Scientist: The target is a bacterial nitroreductase domain-containing protein: MIKNTIMERRSIKKANDTPISRETIDTILEQAAYAPFHSKVEPWNVYVLHTLEEKERYIEKIIAFNAREQGVEFSEAEKVELKAGYAKKIITPPYLLIVTTNIIGHGKKDFESIGATSAFIQNMQLLGWEAGIGMIWRTNRFIFDAKFATDLGIPSEQKIIGTLHLTTLAEIPEPKPRRPLNEWVQDLADLEY

The starting design is a 63-residue minibinder: MSLYEQLREVLEESREGGTEEELEKAATEVIKAYADKNDDAYLSDDDKEDILMFFFILWKRNR

Modelled complex:
């Protein structure tokens, strides 16, 4: 039931390398694309990383970002160690999905595109959960860096909304509490005028 | 002073000696204080982990 999936879904930070078929990923994405949107065309784009080469290239751009931020250069030996440090987060998950939205420089339209793309991502997470696939939606500092995005080949008119790291469900963490309803729902008439 | 300027000061001080544990504590305190002082410098747990990982690479270079 949809209610159970919504309440039971967790961010799955601890990944395993159990294979996931491309067909499973494609089915989840096709179904997630029924998120609502205001624009004439769906504003979201997805870039799929599923090979070691793709994942290592991704890590290389993270390293380059950090080198630029700190004003240093890392040796080849240091890069090998850094890549090993990213293995659990980036290599072990069978799929990493970079999700972007189209940005046109119009405040209202860009706001709507971000909202629609976030709805698409939540559909992905719920559909994944029903298929036995857990995800974590990351918004690391480097995804907001324009050069990081262009170094990956992502068009400049797209903004990365997050990266989804996918794994087969195994250990399920405890839920985070939610505030009581009366802390965030009120009638408009209750606001002080 | 930028977060990385503050972290470089911790690195310079560590060249005089110190344990990895002492260094991690010092760097963690710098990162925490920076984040607490600057709303614009919001750092998630993932961001802090990354910053620490790169910091230790530079520390090992100097050992």

Where do they meet?

Colleague: Mostly along the binder's third helix. Its M53, F54, I57 and L58 cover a hydrophobic patch around target F74, L82 and Y86, bordered by target E78, E81, K89, R138 and R141. All structures and outcomes here are computed, not measured, with each effect inferred by comparing modelled interfaces.

Scientist: Binder Y4 hydrogen-bonds to target E69 and R141, L11 has no steady contact, and F54 rests against target I63, N66, F74, L82 and Y86. Are Y4F, L11R and F54I together harmful or helpful?

Colleague: Neither; the prediction is roughly neutral, so the start remains the incumbent, our best design so far. F4 lies against target E69 and Q70 without hydrogen bonds, and I54 reaches only target N66 and F74. A new salt bridge from binder D47 to target R141 may compensate.

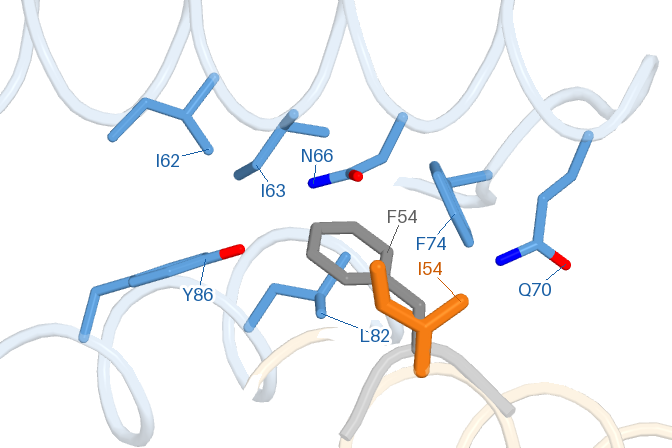
F54I near target N66, F74 and L82, with the old side chain gray, the new one orange and target residues blue. The close-ups each come from a single predicted structure, whose polar contacts are dashed; a bond that most other predictions lack is treated as absent in the text.

Scientist: Binder L43 touches target R141, while R61 bonds to target E78 and the E73 backbone. Could Y4Q, L43V and R61K give a tighter hold?

Colleague: No, a looser hold is predicted. K61 keeps both bonds, but Q4 loses target Q70 and R141, and V43 also loses R141, perhaps because both have less bulk.

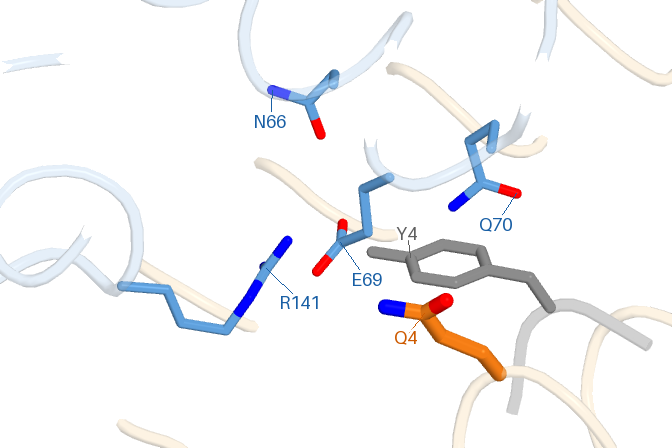
Y4Q beside target E69, Q70 and R141.

Scientist: Would you expect E20R, E29K and F56L, all at positions without steady target contact, to destabilise the complex?

Colleague: No, predicted stability stays about the same. The replacements also stay clear, which probably explains why even charge reversals are tolerated.

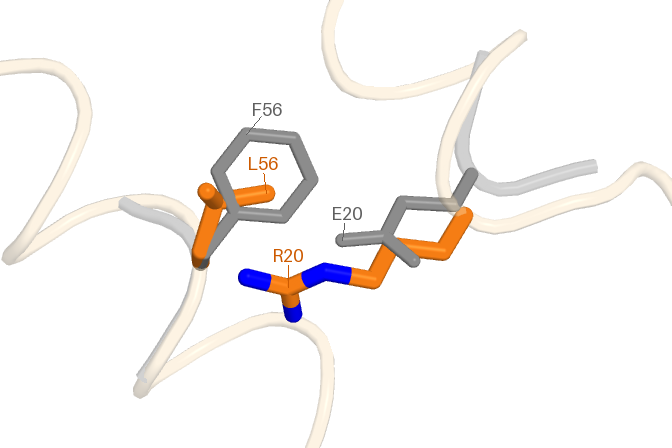
E20R and F56L, with no target residue close enough to draw.

Scientist: Binder M53 lies against target L82, G85 and Y86. True or false: with L43I, M53F and F54D, the binder binds less well than the incumbent.

Colleague: True, by a wide predicted margin, and no reliable binding arrangement emerges. I suspect D54, since burying a carboxylate in a hydrophobic patch is costly, but it isn't tested alone.

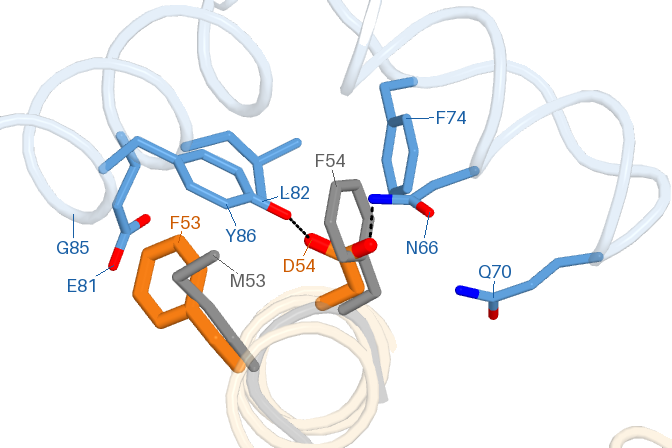
F54D and M53F near target F74, L82 and Y86.

Scientist: Binder D50 contacts target Y86 and K89, whereas A35 has no steady partner. How does the Y4F, A35M, D50E variant compare?

Colleague: It is predicted to bind more tightly and becomes the incumbent, with all three substitutions. E50 trades the salt bridge to target K89 for one to R141, hydrogen-bonds to N66 and Y86, and touches F142. F4 again sheds its hydrogen bonds and M35 stays clear, so glutamate's extra reach is the likeliest explanation.

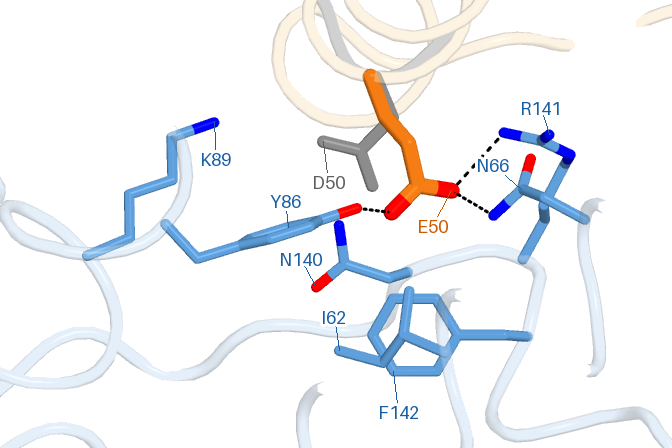
D50E among target N66, Y86, R141 and F142.

Scientist: Binder D47 bonds to the backbone of target R141, I51 leans on that arginine, and R61 holds target E73 and E78. Are D47T, I51L and R61L harmful or helpful?

Colleague: Very harmful in the prediction, leaving no dependable model of the complex. Disturbing polar anchors at both ends of the helix may be too much.

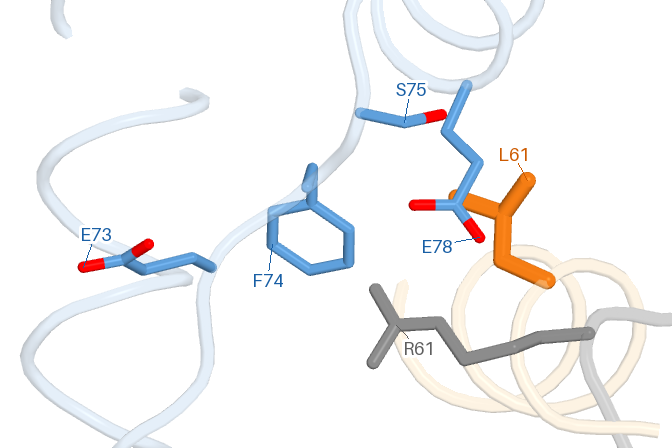
R61L near target E73 and E78, with the variant laid onto the earlier design's pose.

Scientist: Binder R15 has no steady contact, L43 now only grazes target R141, and F54 fills the patch. Could R15K, L43Y and F54I tighten the hold?

Colleague: No, the predicted hold is far looser. Y43 settles against target R141, while I54 keeps just N66 and F74. Reduced packing may contribute, but F54I shed the same contacts earlier without a net penalty, so they don't explain this large drop.

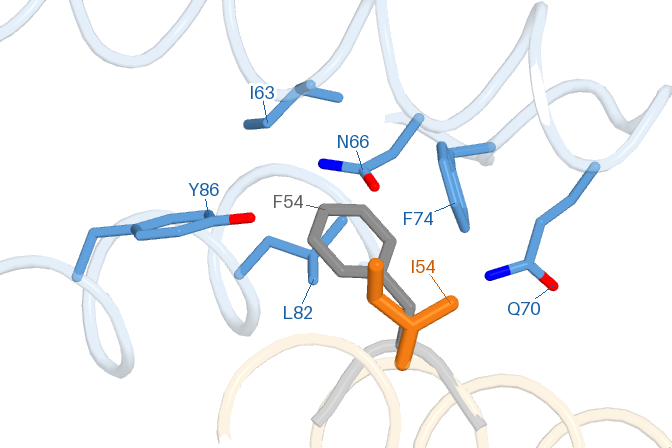
F54I facing target I63, F74, L82 and Y86.

Scientist: Binder F4 touches target E69 and Q70, E50 links target N66, Y86 and R141, and M53 covers target L82, G85 and Y86. Would F4Y, E50D and M53F destabilise the complex?

Colleague: Yes, it is likely destabilised. Y4 regains its hydrogen bonds and F53 keeps methionine's partners, but D50 contacts only target Y86. That again suggests length matters at position 50.

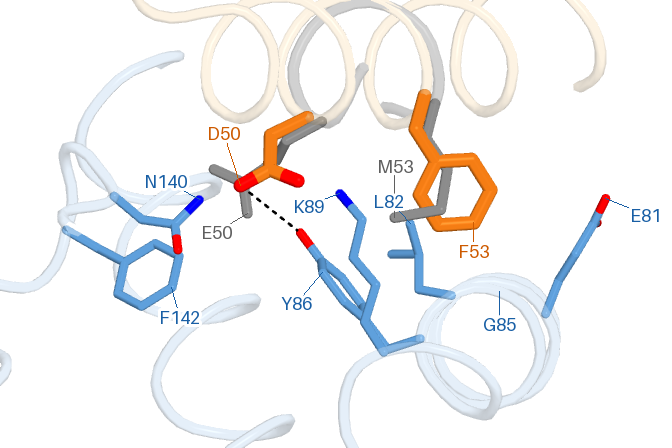
E50D and M53F around target L82, Y86 and F142.

Scientist: Binder F54 and L58 both touch target F74, and R61 pairs with target E78. True or false: F54L, L58A and R61M weaken binding.

Colleague: True, as modelled. L54 retains only target N66, A58 loses contact, and M61 packs nearby without arginine's polar bonds. Uncovering target F74 and losing the salt bridge probably both cost something.

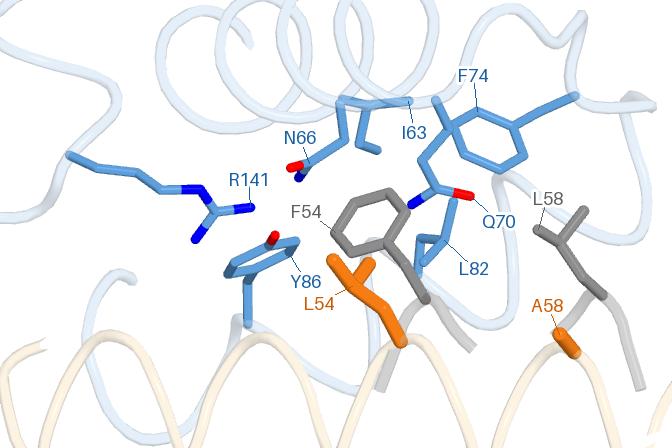
F54L and L58A near target N66, F74 and L82.

Scientist: Binder K32 has no steady contact, L43 brushes target R141, and I57 meets target F74, E78, E81 and L82. Describe the K32D, L43Y, I57V variant.

Colleague: It is expected to bind more tightly, and all three substitutions enter the new incumbent. Y43 lies against target R141, V57 gives up only target F74, and D32 stays clear. An aromatic ring suits arginine's flat, charged group, but L43Y also appeared in a much poorer variant, so credit is uncertain.

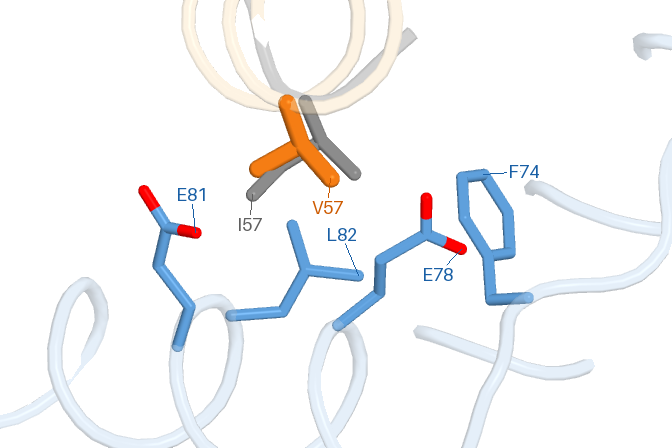
I57V beside target F74, E78, E81 and L82.

Scientist: Binder D36 and W59 lack steady partners, unlike F54 in the patch. Are D36A, F54I and W59Y harmful or helpful?

Colleague: Roughly neutral, by prediction. I54 again keeps only target N66 and F74, and binder M53 loses target L82. Apparently this design can absorb some lost packing.

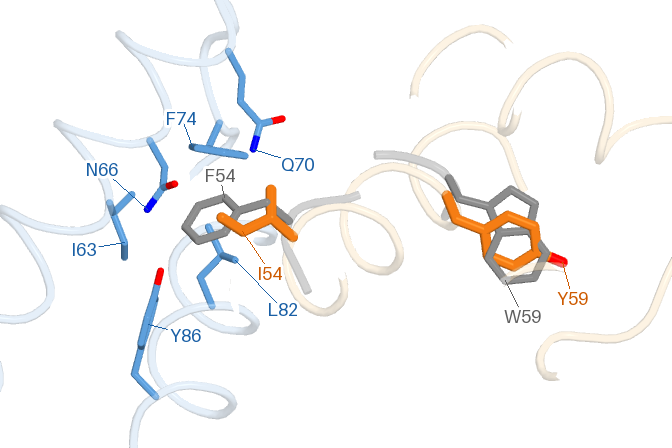
F54I and W59Y, with target N66, F74 and L82.

Scientist: Binder R8 now hydrogen-bonds to the target Q70 backbone, while E29 and A41 touch nothing steadily. Could R8K, E29A and A41V tighten the hold?

Colleague: No, the predicted hold stays similar. K8 loses that bond, suggesting it is dispensable.

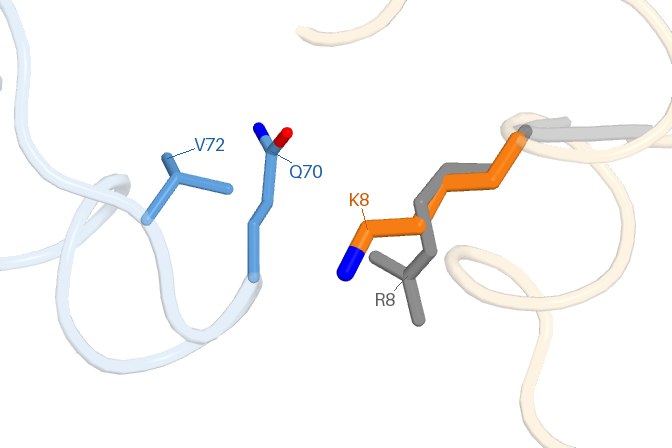
R8K near target Q70 and V72.

Scientist: Would S14L and A41V, both without steady contacts beforehand, destabilise the complex alongside F54I in the patch?

Colleague: Yes, destabilisation is predicted. I54 touches target N66, F74 and L82, and binder F4 loses target E69. Both A41V and F54I occur in neutral variants, so S14L or the combination may be responsible, though L14 itself makes no steady contact.

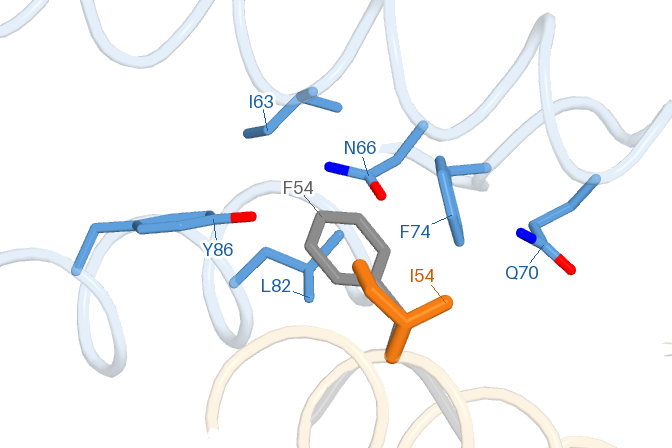
F54I among target N66, F74 and L82.

Scientist: Binder R8 bonds to target Q70, I51 touches target R141, and V57 meets target E78, E81 and L82. True or false: R8E, I51T and V57I weaken binding.

Colleague: True, according to the prediction. I57 regains target F74, but E8 and T51 lose their contacts, and binder E50 loses its salt bridge to target R141. Isoleucine at 51 may help position that arginine.

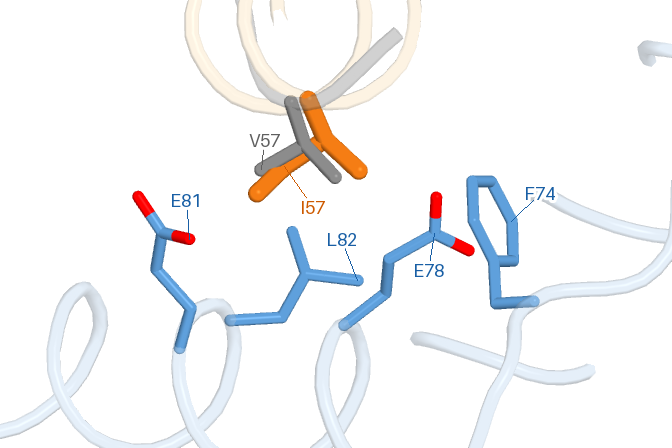
V57I beside target F74, E78, E81 and L82.

Scientist: How does binding compare when E24K and D36A, at positions without steady contacts, accompany F54I in the patch?

Colleague: It is predicted to about match the incumbent, which stays. I54 retains target N66 and F74, and binder M53 again loses target L82. Isoleucine seems hydrophobic enough to serve in some combinations.

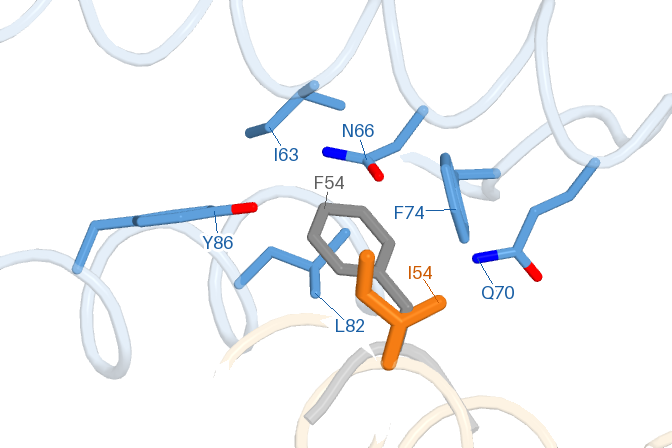
F54I near target N66, F74, L82 and Y86.

Scientist: Binder F4 touches target E69 and Q70, R8 bonds to that Q70, and E49 pairs with target K89. Are F4M, R8K and E49D harmful or helpful?

Colleague: Harmful, as computed. D49 keeps the salt bridge, but M4 loses target Q70 and K8 only skims it. Since R8K was tolerated before, the missing ring is a plausible cause.

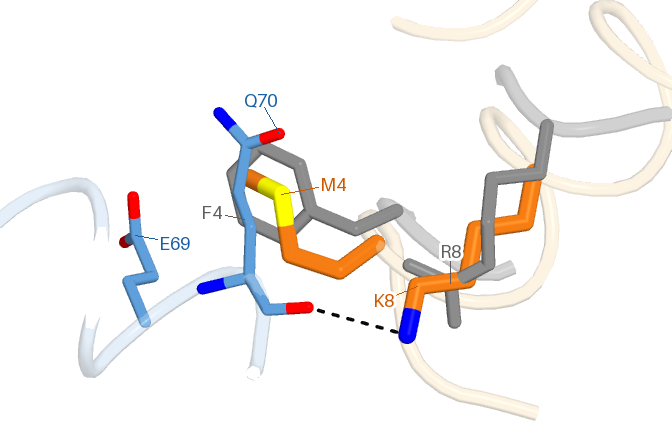
F4M and R8K beside target E69 and Q70.

Scientist: Besides F4's packing, binder E50 pairs with target R141 and R61 with target E78. Could F4M, E50K and R61M tighten the hold?

Colleague: No, a far looser hold is predicted, with no trustworthy placement of the binder. Neither salt bridge can survive, and K50 would probably repel target R141.

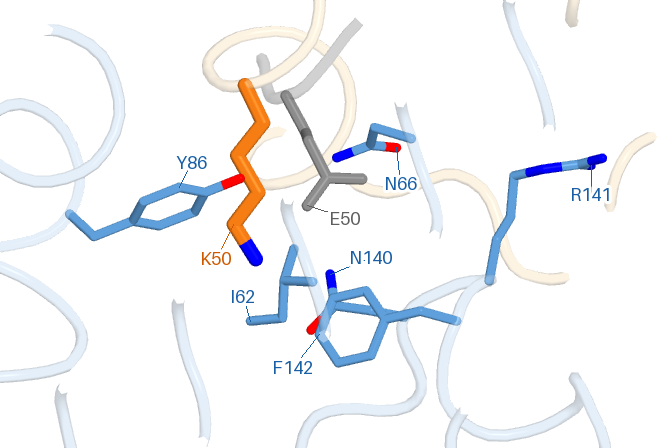
E50K near target N66, Y86 and R141.

Scientist: Would F4L, E49Q and F54Y destabilise the complex, given the incumbent's contacts there with target E69, Q70, K89 and the patch?

Colleague: Yes, it is likely destabilised. L4 keeps both partners, while Q49 only hydrogen-bonds to target K89. Y54 gains hydrogen bonds to target N66 and Y86 but loses I63. Those bonds may not repay the lost charge pairing and the cost of burying a hydroxyl.

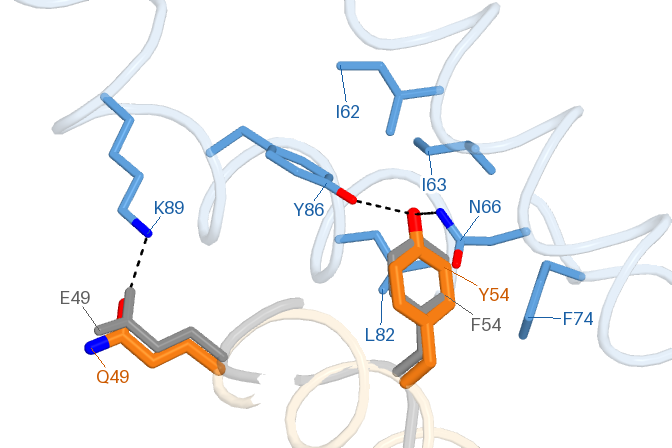
F54Y and E49Q with target I63, N66, Y86 and K89.

Scientist: Which design is best overall?

Colleague: The one carrying Y4F, K32D, A35M, L43Y, D50E and I57V, with a confidently modelled interface and far better predicted binding than the start: MSLFEQLREVLEESREGGTEEELEKAATEVIDAYMDKNDDAYYSDDDKEEILMFFFVLWKRNR

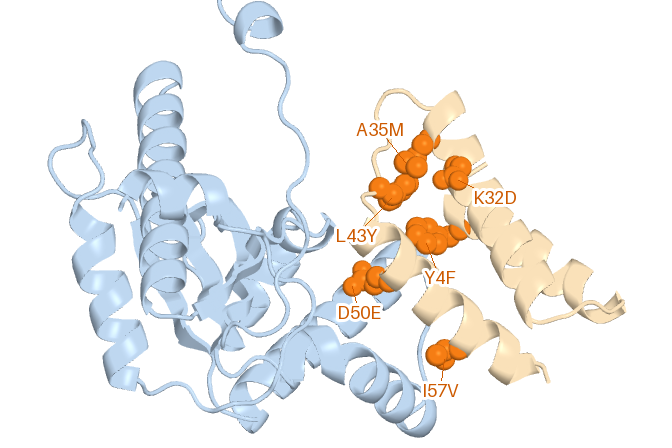
The final complex, with the target pale blue, the binder pale orange and side chains that differ from the start as orange spheres.

Scientist: So what does this target want from a binder?

Colleague: The predictions favor hydrophobic cover for target F74, L82 and Y86 from binder M53, F54, V57 and L58. Phenylalanine is safest at 54, with isoleucine only sometimes tolerated. They favor surrounding target R141 with binder Y43, D47, I51 and a long acidic residue at 50, and laying an aromatic residue at 4 against target E69 and Q70. Binder D46 and E49 supply negative charge opposite target K89, and K60 and R61 positive charge opposite target E81 and E78.

Because substitutions come in groups, individual effects remain inferences. Still, the predictions argue against charge at 54, a shorter or positive side chain at 50, a polar residue at 51 and a nonpolar one at 61.